Biochemist: The target is an archease domain-containing protein from a Euryarchaeota archaeon, and the binder is an 85-residue minibinder.

Target sequence: MDPRMGHQMASKKWEVIPTTADVGFMAHAATIPELFMVASTALQCIRLGLEPGETLPGSNGDNIVLELKKSQRLDRDLVVWLEEINWIAESKTAAVHIQSVNYDKDVLHASGVLCNDIFLDPVIEVKAVTFHELELSEVFSDSGKVLGYRAKVILDV

Starting binder: GIKERFKKLLEEEKYEEAFKLVKEAVEKGEISKQDGKLPLFALLRTIVRRGVKSEHLPTIKSSLLEAYKGKPYERIIKKKLEKLQ

Here is the predicted structure of the unmutated complex.
Amino acid sequence: MDPRMGHQMASKKWEVIPTTADVGFMAHAATIPELFMVASTALQCIRLGLEPGETLPGSNGDNIVLELKKSQRLDRDLVVWLEEINWIAESKTAAVHIQSVNYDKDVLHASGVLCNDIFLDPVIEVKAVTFHELELSEVFSDSGKVLGYRAKVILDV
Amino acid sequence: GIKERFKKLLEEEKYEEAFKLVKEAVEKGEISKQDGKLPLFALLRTIVRRGVKSEHLPTIKSSLLEAYKGKPYERIIKKKLEKLQ
Repeated sequence: MDPRMGHQMASKKWEVIPTTADVGFMAHAATIPELFMVASTALQCIRLGLEPGETLPGSNGDNIVLELKKSQRLDRDLVVWLEEINWIAESKTAAVHIQSVNYDKDVLHASGVLCNDIFLDPVIEVKAVTFHELELSEVFSDSGKVLGYRAKVILDV
Repeated sequence: GIKERFKKLLEEEKYEEAFKLVKEAVEKGEISKQDGKLPLFALLRTIVRRGVKSEHLPTIKSSLLEAYKGKPYERIIKKKLEKLQ
């Protein structure tokens, strides 16, 4: 087990990165699809003022499907993904509960549930998902096997 | 449910009752302390947006500041609440 993954409180898959003027998160996952799901949760929790370990509200709503064209840059794909999630959350005053993400050829497919609720007004309005200090890294074992992935994202708030 | 009652109270501009509803629901364990934060922010933003004077505004802001004290969001929450004067 990767010591960093094993020592990061088993129930937490992301953490807050406070900055002087903005806020960000560090997300951890075993796979790229899971990383995108965790990052989506982190962004929306930050938007609602919720901390790691707190549950993204909402449980009922319409099914949604998202398709995004992949690029040559996985880190750029993450930003495009998060911008789409934020746009939906802002435009519909909603929470987007992503249930699956699949990478297929040149397209990222995602499905989930769009939950609307009066309680989903933003606490911390996310104006943009930035490229500032953007990081997306593989985590390797001593033998060179990919153990997981980590992403750092800074939000303009 | 509590959410429907809260929405109705906001529509009827009964902000004191909306505040009490959330506070009592948290105290009784009917909703978690975390879940209680969201309706308090919604109440605060509604009061400020509509330009309604509320004797509860300082108390609501104070409660939210205390909930975030010493936590990662404290600085940004404080900044956002200052803008809702």

What is the site like?

Structural biologist: It is mostly loops, with some strand and helix. One side presents V16, I46 and the stretch from L48 to E54; the other runs from D117 to E125, with V157 nearby. Both mix hydrophobic and acidic side chains. Every structure and binding effect we discuss is computed, not measured.

Biochemist: Each trial makes swaps in the parent, the best binder so far. What does F41→D + P72→R do to target engagement?

Structural biologist: It probably weakens it greatly. In the parent, binder F41 rests on target V123 and binder P72 on target V16. The variant has no reliable docked arrangement, so its contacts cannot be read. Charges may suit these hydrophobic spots poorly, but neither swap can be blamed individually.

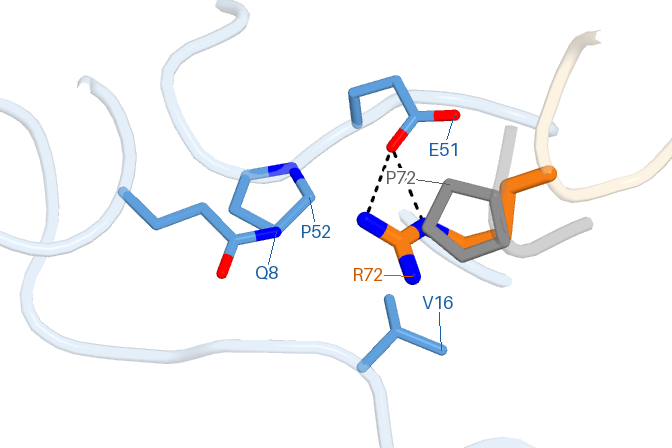
P72→R with target V16, E51 and P52; close-ups show old side chains in gray, new ones in orange and target residues in blue. In every panel, a dashed line is a polar contact in that particular model; the description keeps to bonds found in a majority of the models.

Biochemist: A colleague thinks K80→Q binds more poorly than the parent. Is that true?

Structural biologist: No, it is predicted to bind more strongly, and it becomes the parent. In helix 5, the lysine only grazes target V123, E125 and V157, and glutamine grazes V123 and E125. Binder R75 gains a hydrogen bond to the backbone of target T20, so the benefit may be indirect.

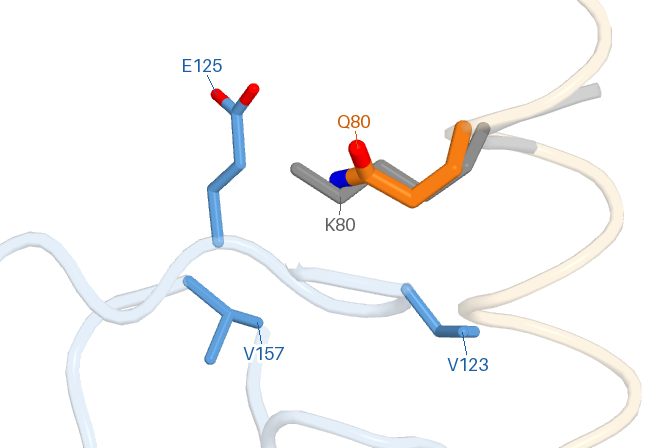
K80→Q with target V123, E125 and V157.

Biochemist: Is Y73→L worth synthesizing for tighter binding?

Structural biologist: Yes, binding is predicted to improve, and this is the new parent. The tyrosine in helix 5 touches target V16, V23, I46, G49, L50, E51 and I124, and hydrogen-bonds to the L50 backbone. Leucine keeps only V16, G49 and E51, but its backbone hydrogen-bonds to E51, and binder P72 now leans on E51 too. The smaller side chain may let this segment sit more snugly against the target loop.

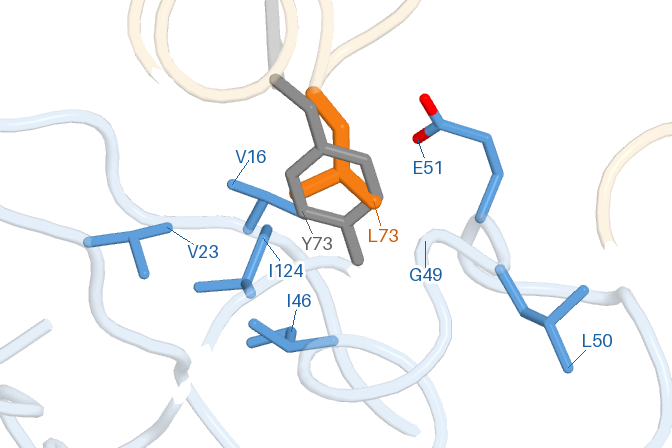
Y73→L with target V16, I46, G49, L50 and E51.

Biochemist: Is L73→K expected to enhance or reduce affinity?

Structural biologist: It is expected to reduce it sharply. Lysine still touches target V16, forms a salt bridge with E51 and hydrogen-bonds to the L50 backbone, while binder R49 pairs with target D121. But the packing on target G49 and E51 goes, along with the backbone hydrogen bond to E51 and binder P72's contact there. Ion pairs apparently cannot repay the cost of putting a charge in this partly hydrophobic spot.

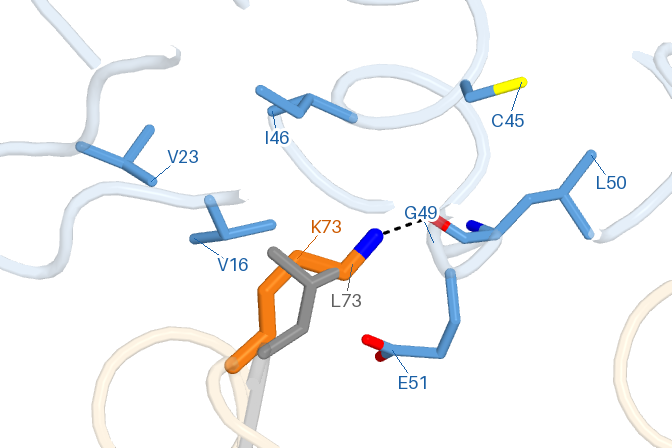
L73→K with target V16, G49, L50 and E51.

Biochemist: What do you predict for K7→Q + L73→F + E74→R?

Structural biologist: Probably weaker engagement. Binder Q7 picks up target I118, and position 74 gives up a faint contact with target E51. Phenylalanine extends to target I46 and L50 but lacks leucine's backbone hydrogen bond to E51, and binder P72 leaves E51. That loss could matter, though the swaps are not separated.

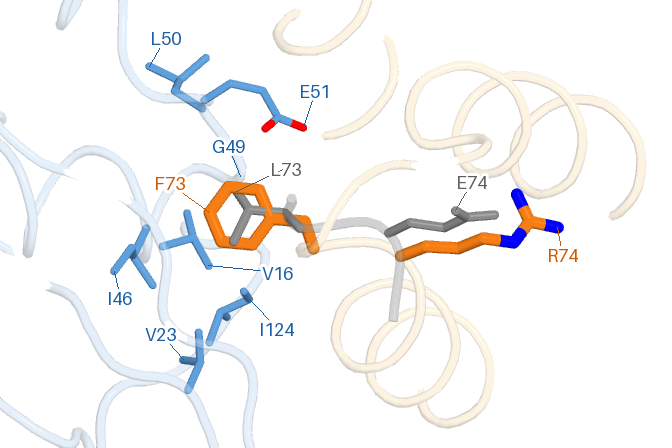
L73→F + E74→R with target V16, I46, L50 and E51.

Biochemist: Would my colleague be right that Y68→S + L73→M + Q80→P binds more poorly?

Structural biologist: Yes, according to the prediction. Serine in helix 4 loses the tyrosine's packing and hydrogen bond at target G49 and merely brushes E51. Methionine keeps leucine's contacts and adds target I46. Proline may distort helix 5: position 80 loosens from target I124, binder I77 leaves it, and binder I76 leaves target V157. Binder P72 also shifts from target E51 to P52.

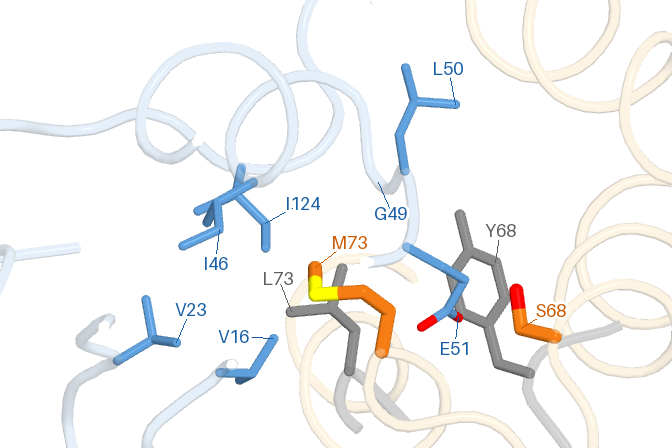
L73→M + Y68→S with target V16, I46, G49 and E51.

Biochemist: Is L73→M alone worth making?

Structural biologist: Probably not; predicted binding is about unchanged, so leucine stays. Methionine preserves the packing and the backbone hydrogen bond to target E51, and reaches I46. Binder P72 gains target P52, while binder I76 loses target V157. A flexible, nonpolar chain seems an adequate substitute, which points to Y68→S, Q80→P or both in the previous trial.

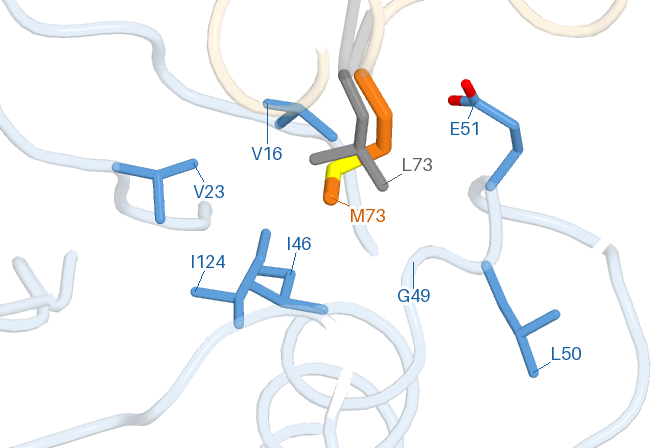
L73→M with target V16, I46, G49 and E51.

Biochemist: Should Y68→R + L73→R + I77→E raise or lower affinity?

Structural biologist: It is expected to lower it greatly. The parent's Y68 holds target G49, its L73 covers V16, G49 and E51, and its I77 lies on I124. With all of them charged, no dependable complex emerges. Lost hydrophobic packing is a plausible cause, though the shares are unknown.

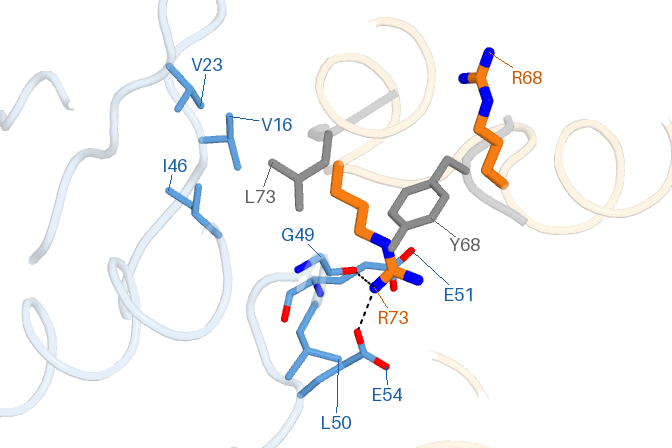
L73→R + Y68→R with target V16, G49, E51 and E54.

Biochemist: How would Q34→I + Q80→V affect engagement?

Structural biologist: Probably little, and the parent stays. In helix 3, isoleucine lies against target E54 as glutamine does. Binder Q80 rests on target I124 in this comparison, whereas valine only skims V123 and I124. Neither nonpolar side chain appears to find new surface to bury.

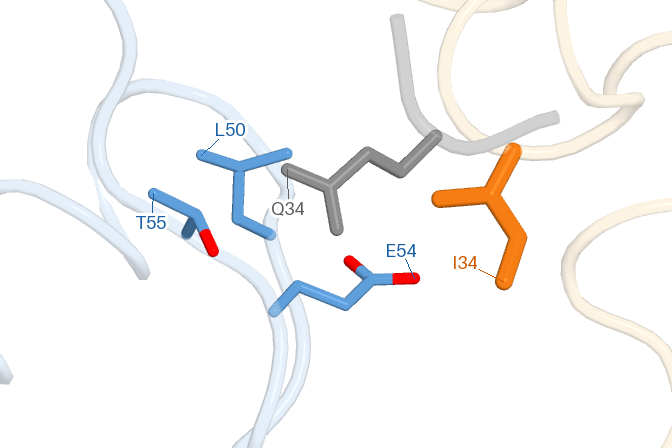
Q34→I with target L50, E54 and T55.

Biochemist: My colleague expects poorer binding from A42→E + K71→A + L73→F. Do you agree?

Structural biologist: Yes, it is predicted to be much poorer. Binder A42 sits on target F119; glutamate touches I118 instead and brings its charge close to target D121, where repulsion is likely. Alanine at binder 71 nearly lets go of target E51. Phenylalanine adds target L50 and I124, but the backbone hydrogen bond and binder P72's contact with E51 disappear. A new salt bridge from binder K37 to E51 evidently cannot compensate for the combination.

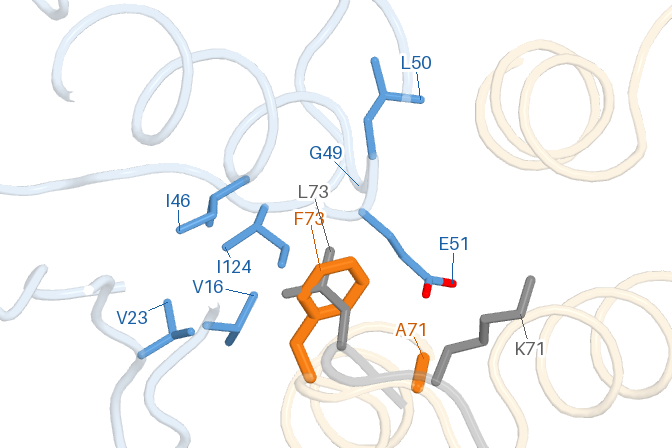
L73→F + K71→A with target V16, L50, E51 and I124.

Biochemist: Would you synthesize F6→E for tighter binding?

Structural biologist: Probably not; computed binding is comparable, so it is left out. In helix 1, both side chains lie against target F119. The aromatic ring seems dispensable, perhaps because this contact is near the exposed edge.

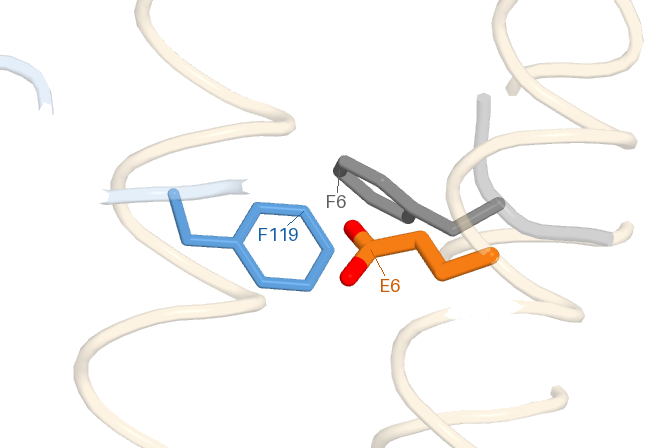
F6→E with target F119.

Biochemist: Is K37→Q + L73→H likely to enhance or reduce affinity?

Structural biologist: It is expected to reduce it substantially. Binder K37, in helix 3, forms a salt bridge with target E54 and hydrogen-bonds to the G49 backbone; glutamine does neither. Histidine retains only G49, giving up V16 and E51. Binder K71 gains a salt bridge with target E51, but binder P72 loses its contact there. Either swap could be responsible, since both loosen the hold on this loop.

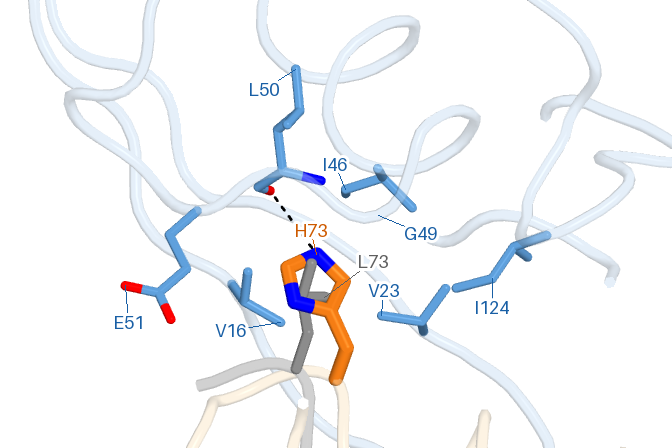
L73→H with target V16, G49 and E51.

Biochemist: What is your prediction for S54→K + H56→Q?

Structural biologist: Probably stronger engagement, and the pair joins the parent. These helix 4 positions make no lasting contact with the target before or after, and binder I76 even loses target V157. The contacts do not explain the gain.

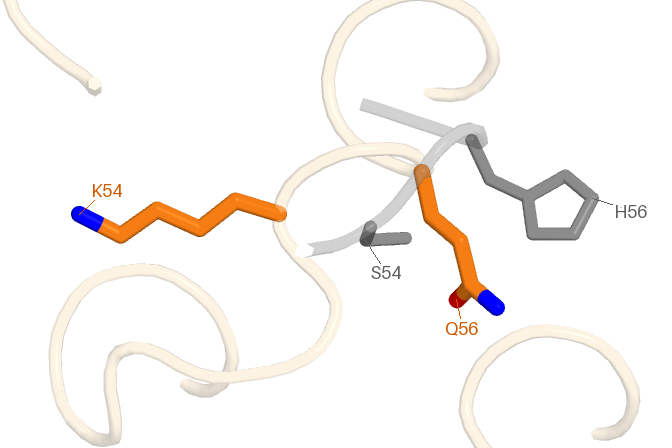
S54→K + H56→Q, with no target residue close enough to be drawn.

Biochemist: Does K3→V + L73→Y bind more poorly, as my colleague suspects?

Structural biologist: Yes, far more poorly in the prediction. Valine in helix 1 keeps target F119, which binder L38 now also touches, but loses lysine's salt bridge with target D117. Tyrosine regains much of its broad footprint, at the cost of the backbone hydrogen bond and binder P72's packing at target E51. That agrees with the earlier preference for leucine, although K3→V may contribute.

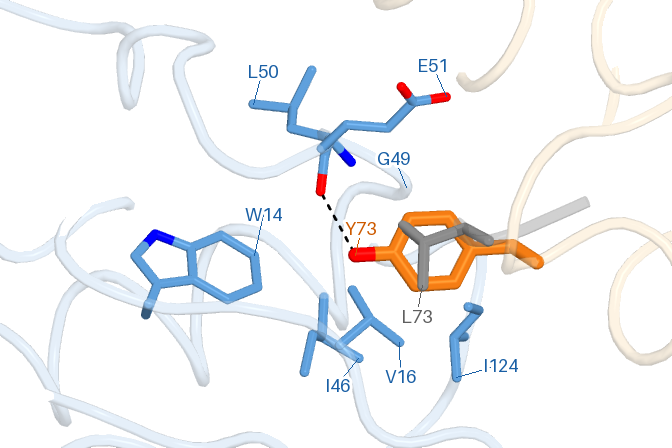
L73→Y with target V16, I46, L50, E51 and I124.

Biochemist: Is Q80→V by itself worth making?

Structural biologist: Probably not; predicted binding looks unchanged, so glutamine stays. Here both side chains only brush target V123 and I124, suggesting a peripheral position. Binder R45 gains a hydrogen bond to the V123 backbone, without evident benefit.

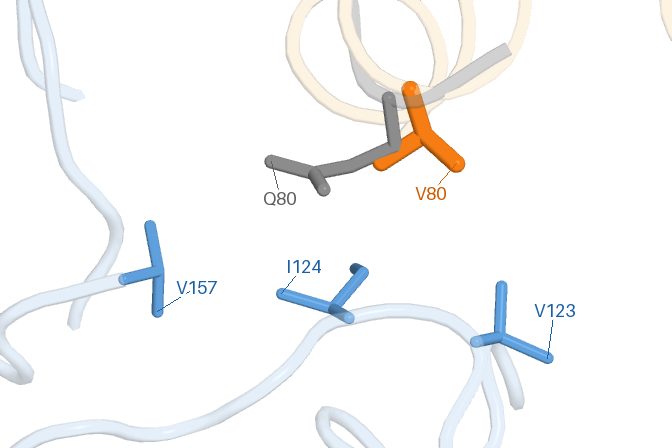
Q80→V with target V123, I124 and V157.

Biochemist: Which way should F41→Y move affinity?

Structural biologist: It is expected to fall steeply. Phenylalanine in helix 3 lies on target V123, while tyrosine finds no stable contact. Binder K3 trades its salt bridge with target D117 for contacts with N116, and binder I2 meets target F119. Binder K7 leaves target I118, and binder Q34 leaves target E54. The added hydroxyl may be too polar or bulky here, shifting the whole binder.

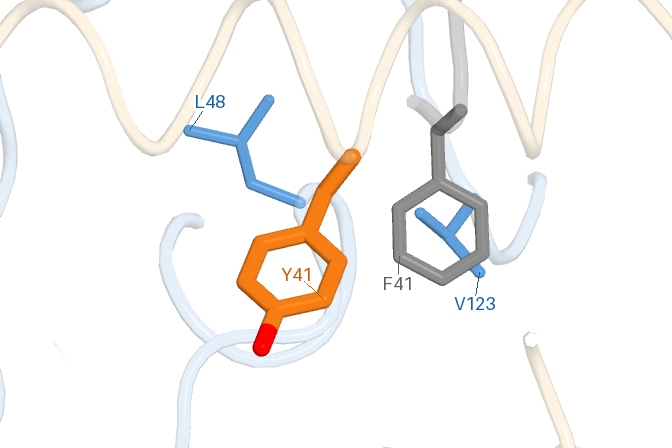
F41→Y with target L48 and V123.

Biochemist: What consequence do you predict for K3→E + P39→M + L57→I?

Structural biologist: Probably stronger engagement, so these swaps are kept. Binder E3 still touches target F119 but faces D117 with like charge; binder K7 takes over that salt bridge and also packs on F119. Methionine contacts F119 as proline does and may suit helix 3 better. Position 57 stays clear of the target. Binder I76 regains target V157, while binder L38 loses target L48. No single swap can claim the gain.

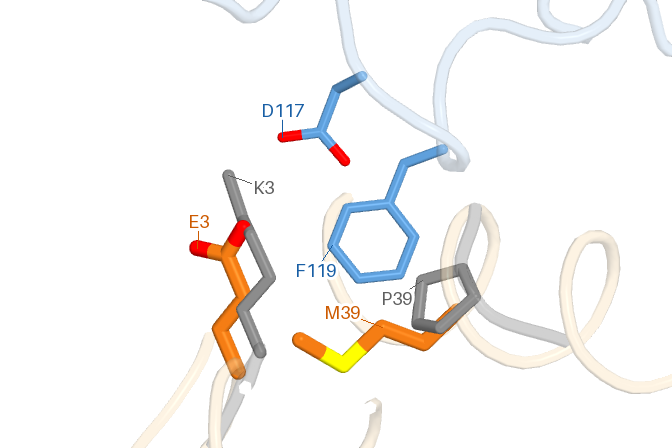
K3→E + P39→M with target D117 and F119.

Biochemist: Which design is best overall?

Structural biologist: The one carrying K3→E + P39→M + S54→K + H56→Q + L57→I + Y73→L + K80→Q. It has a confidently modelled interface and is predicted to bind far better than the start.

Final binder: GIEERFKKLLEEEKYEEAFKLVKEAVEKGEISKQDGKLMLFALLRTIVRRGVKKEQIPTIKSSLLEAYKGKPLERIIKKQLEKLQ

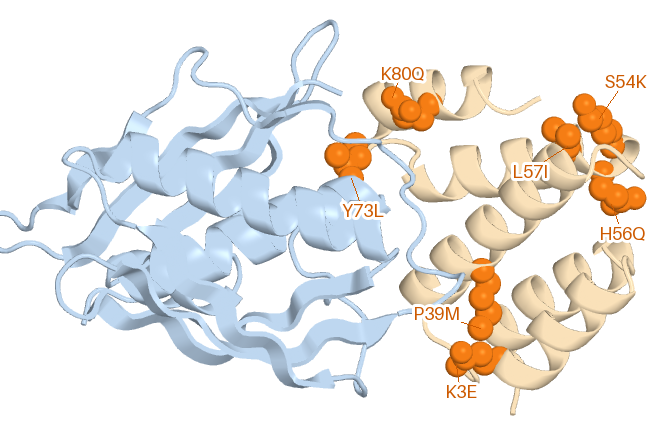
The final complex, with the target in pale blue, the binder in pale orange and side chains that differ from the start as orange spheres.

Biochemist: So what does this target want from a binder?

Structural biologist: The predictions favor phenylalanine at binder 41 against target V123, and leucine or methionine at binder 73 against target V16, G49 and E51, with a backbone hydrogen bond to E51. The best design also covers target F119 with binder M39 and A42, and target I124 with binder I76 and I77. Binder Y68 holds the target G49 backbone, and binder lysines 37 and 7 pair with target E54 and D117. Those roles are less certain, since none is tested alone. Binder 6, 34 and 80 look more tolerant, with glutamine preferred over lysine at 80.

The predictions argue against tyrosine at binder 41 and lysine or tyrosine at 73. From combined swaps, they also caution against other rings at 73, charges on the hydrophobic contacts at 41, 72 and 77, an acid at 42 near target D121, and proline at 80. A close fit seems to matter more than touching additional target residues.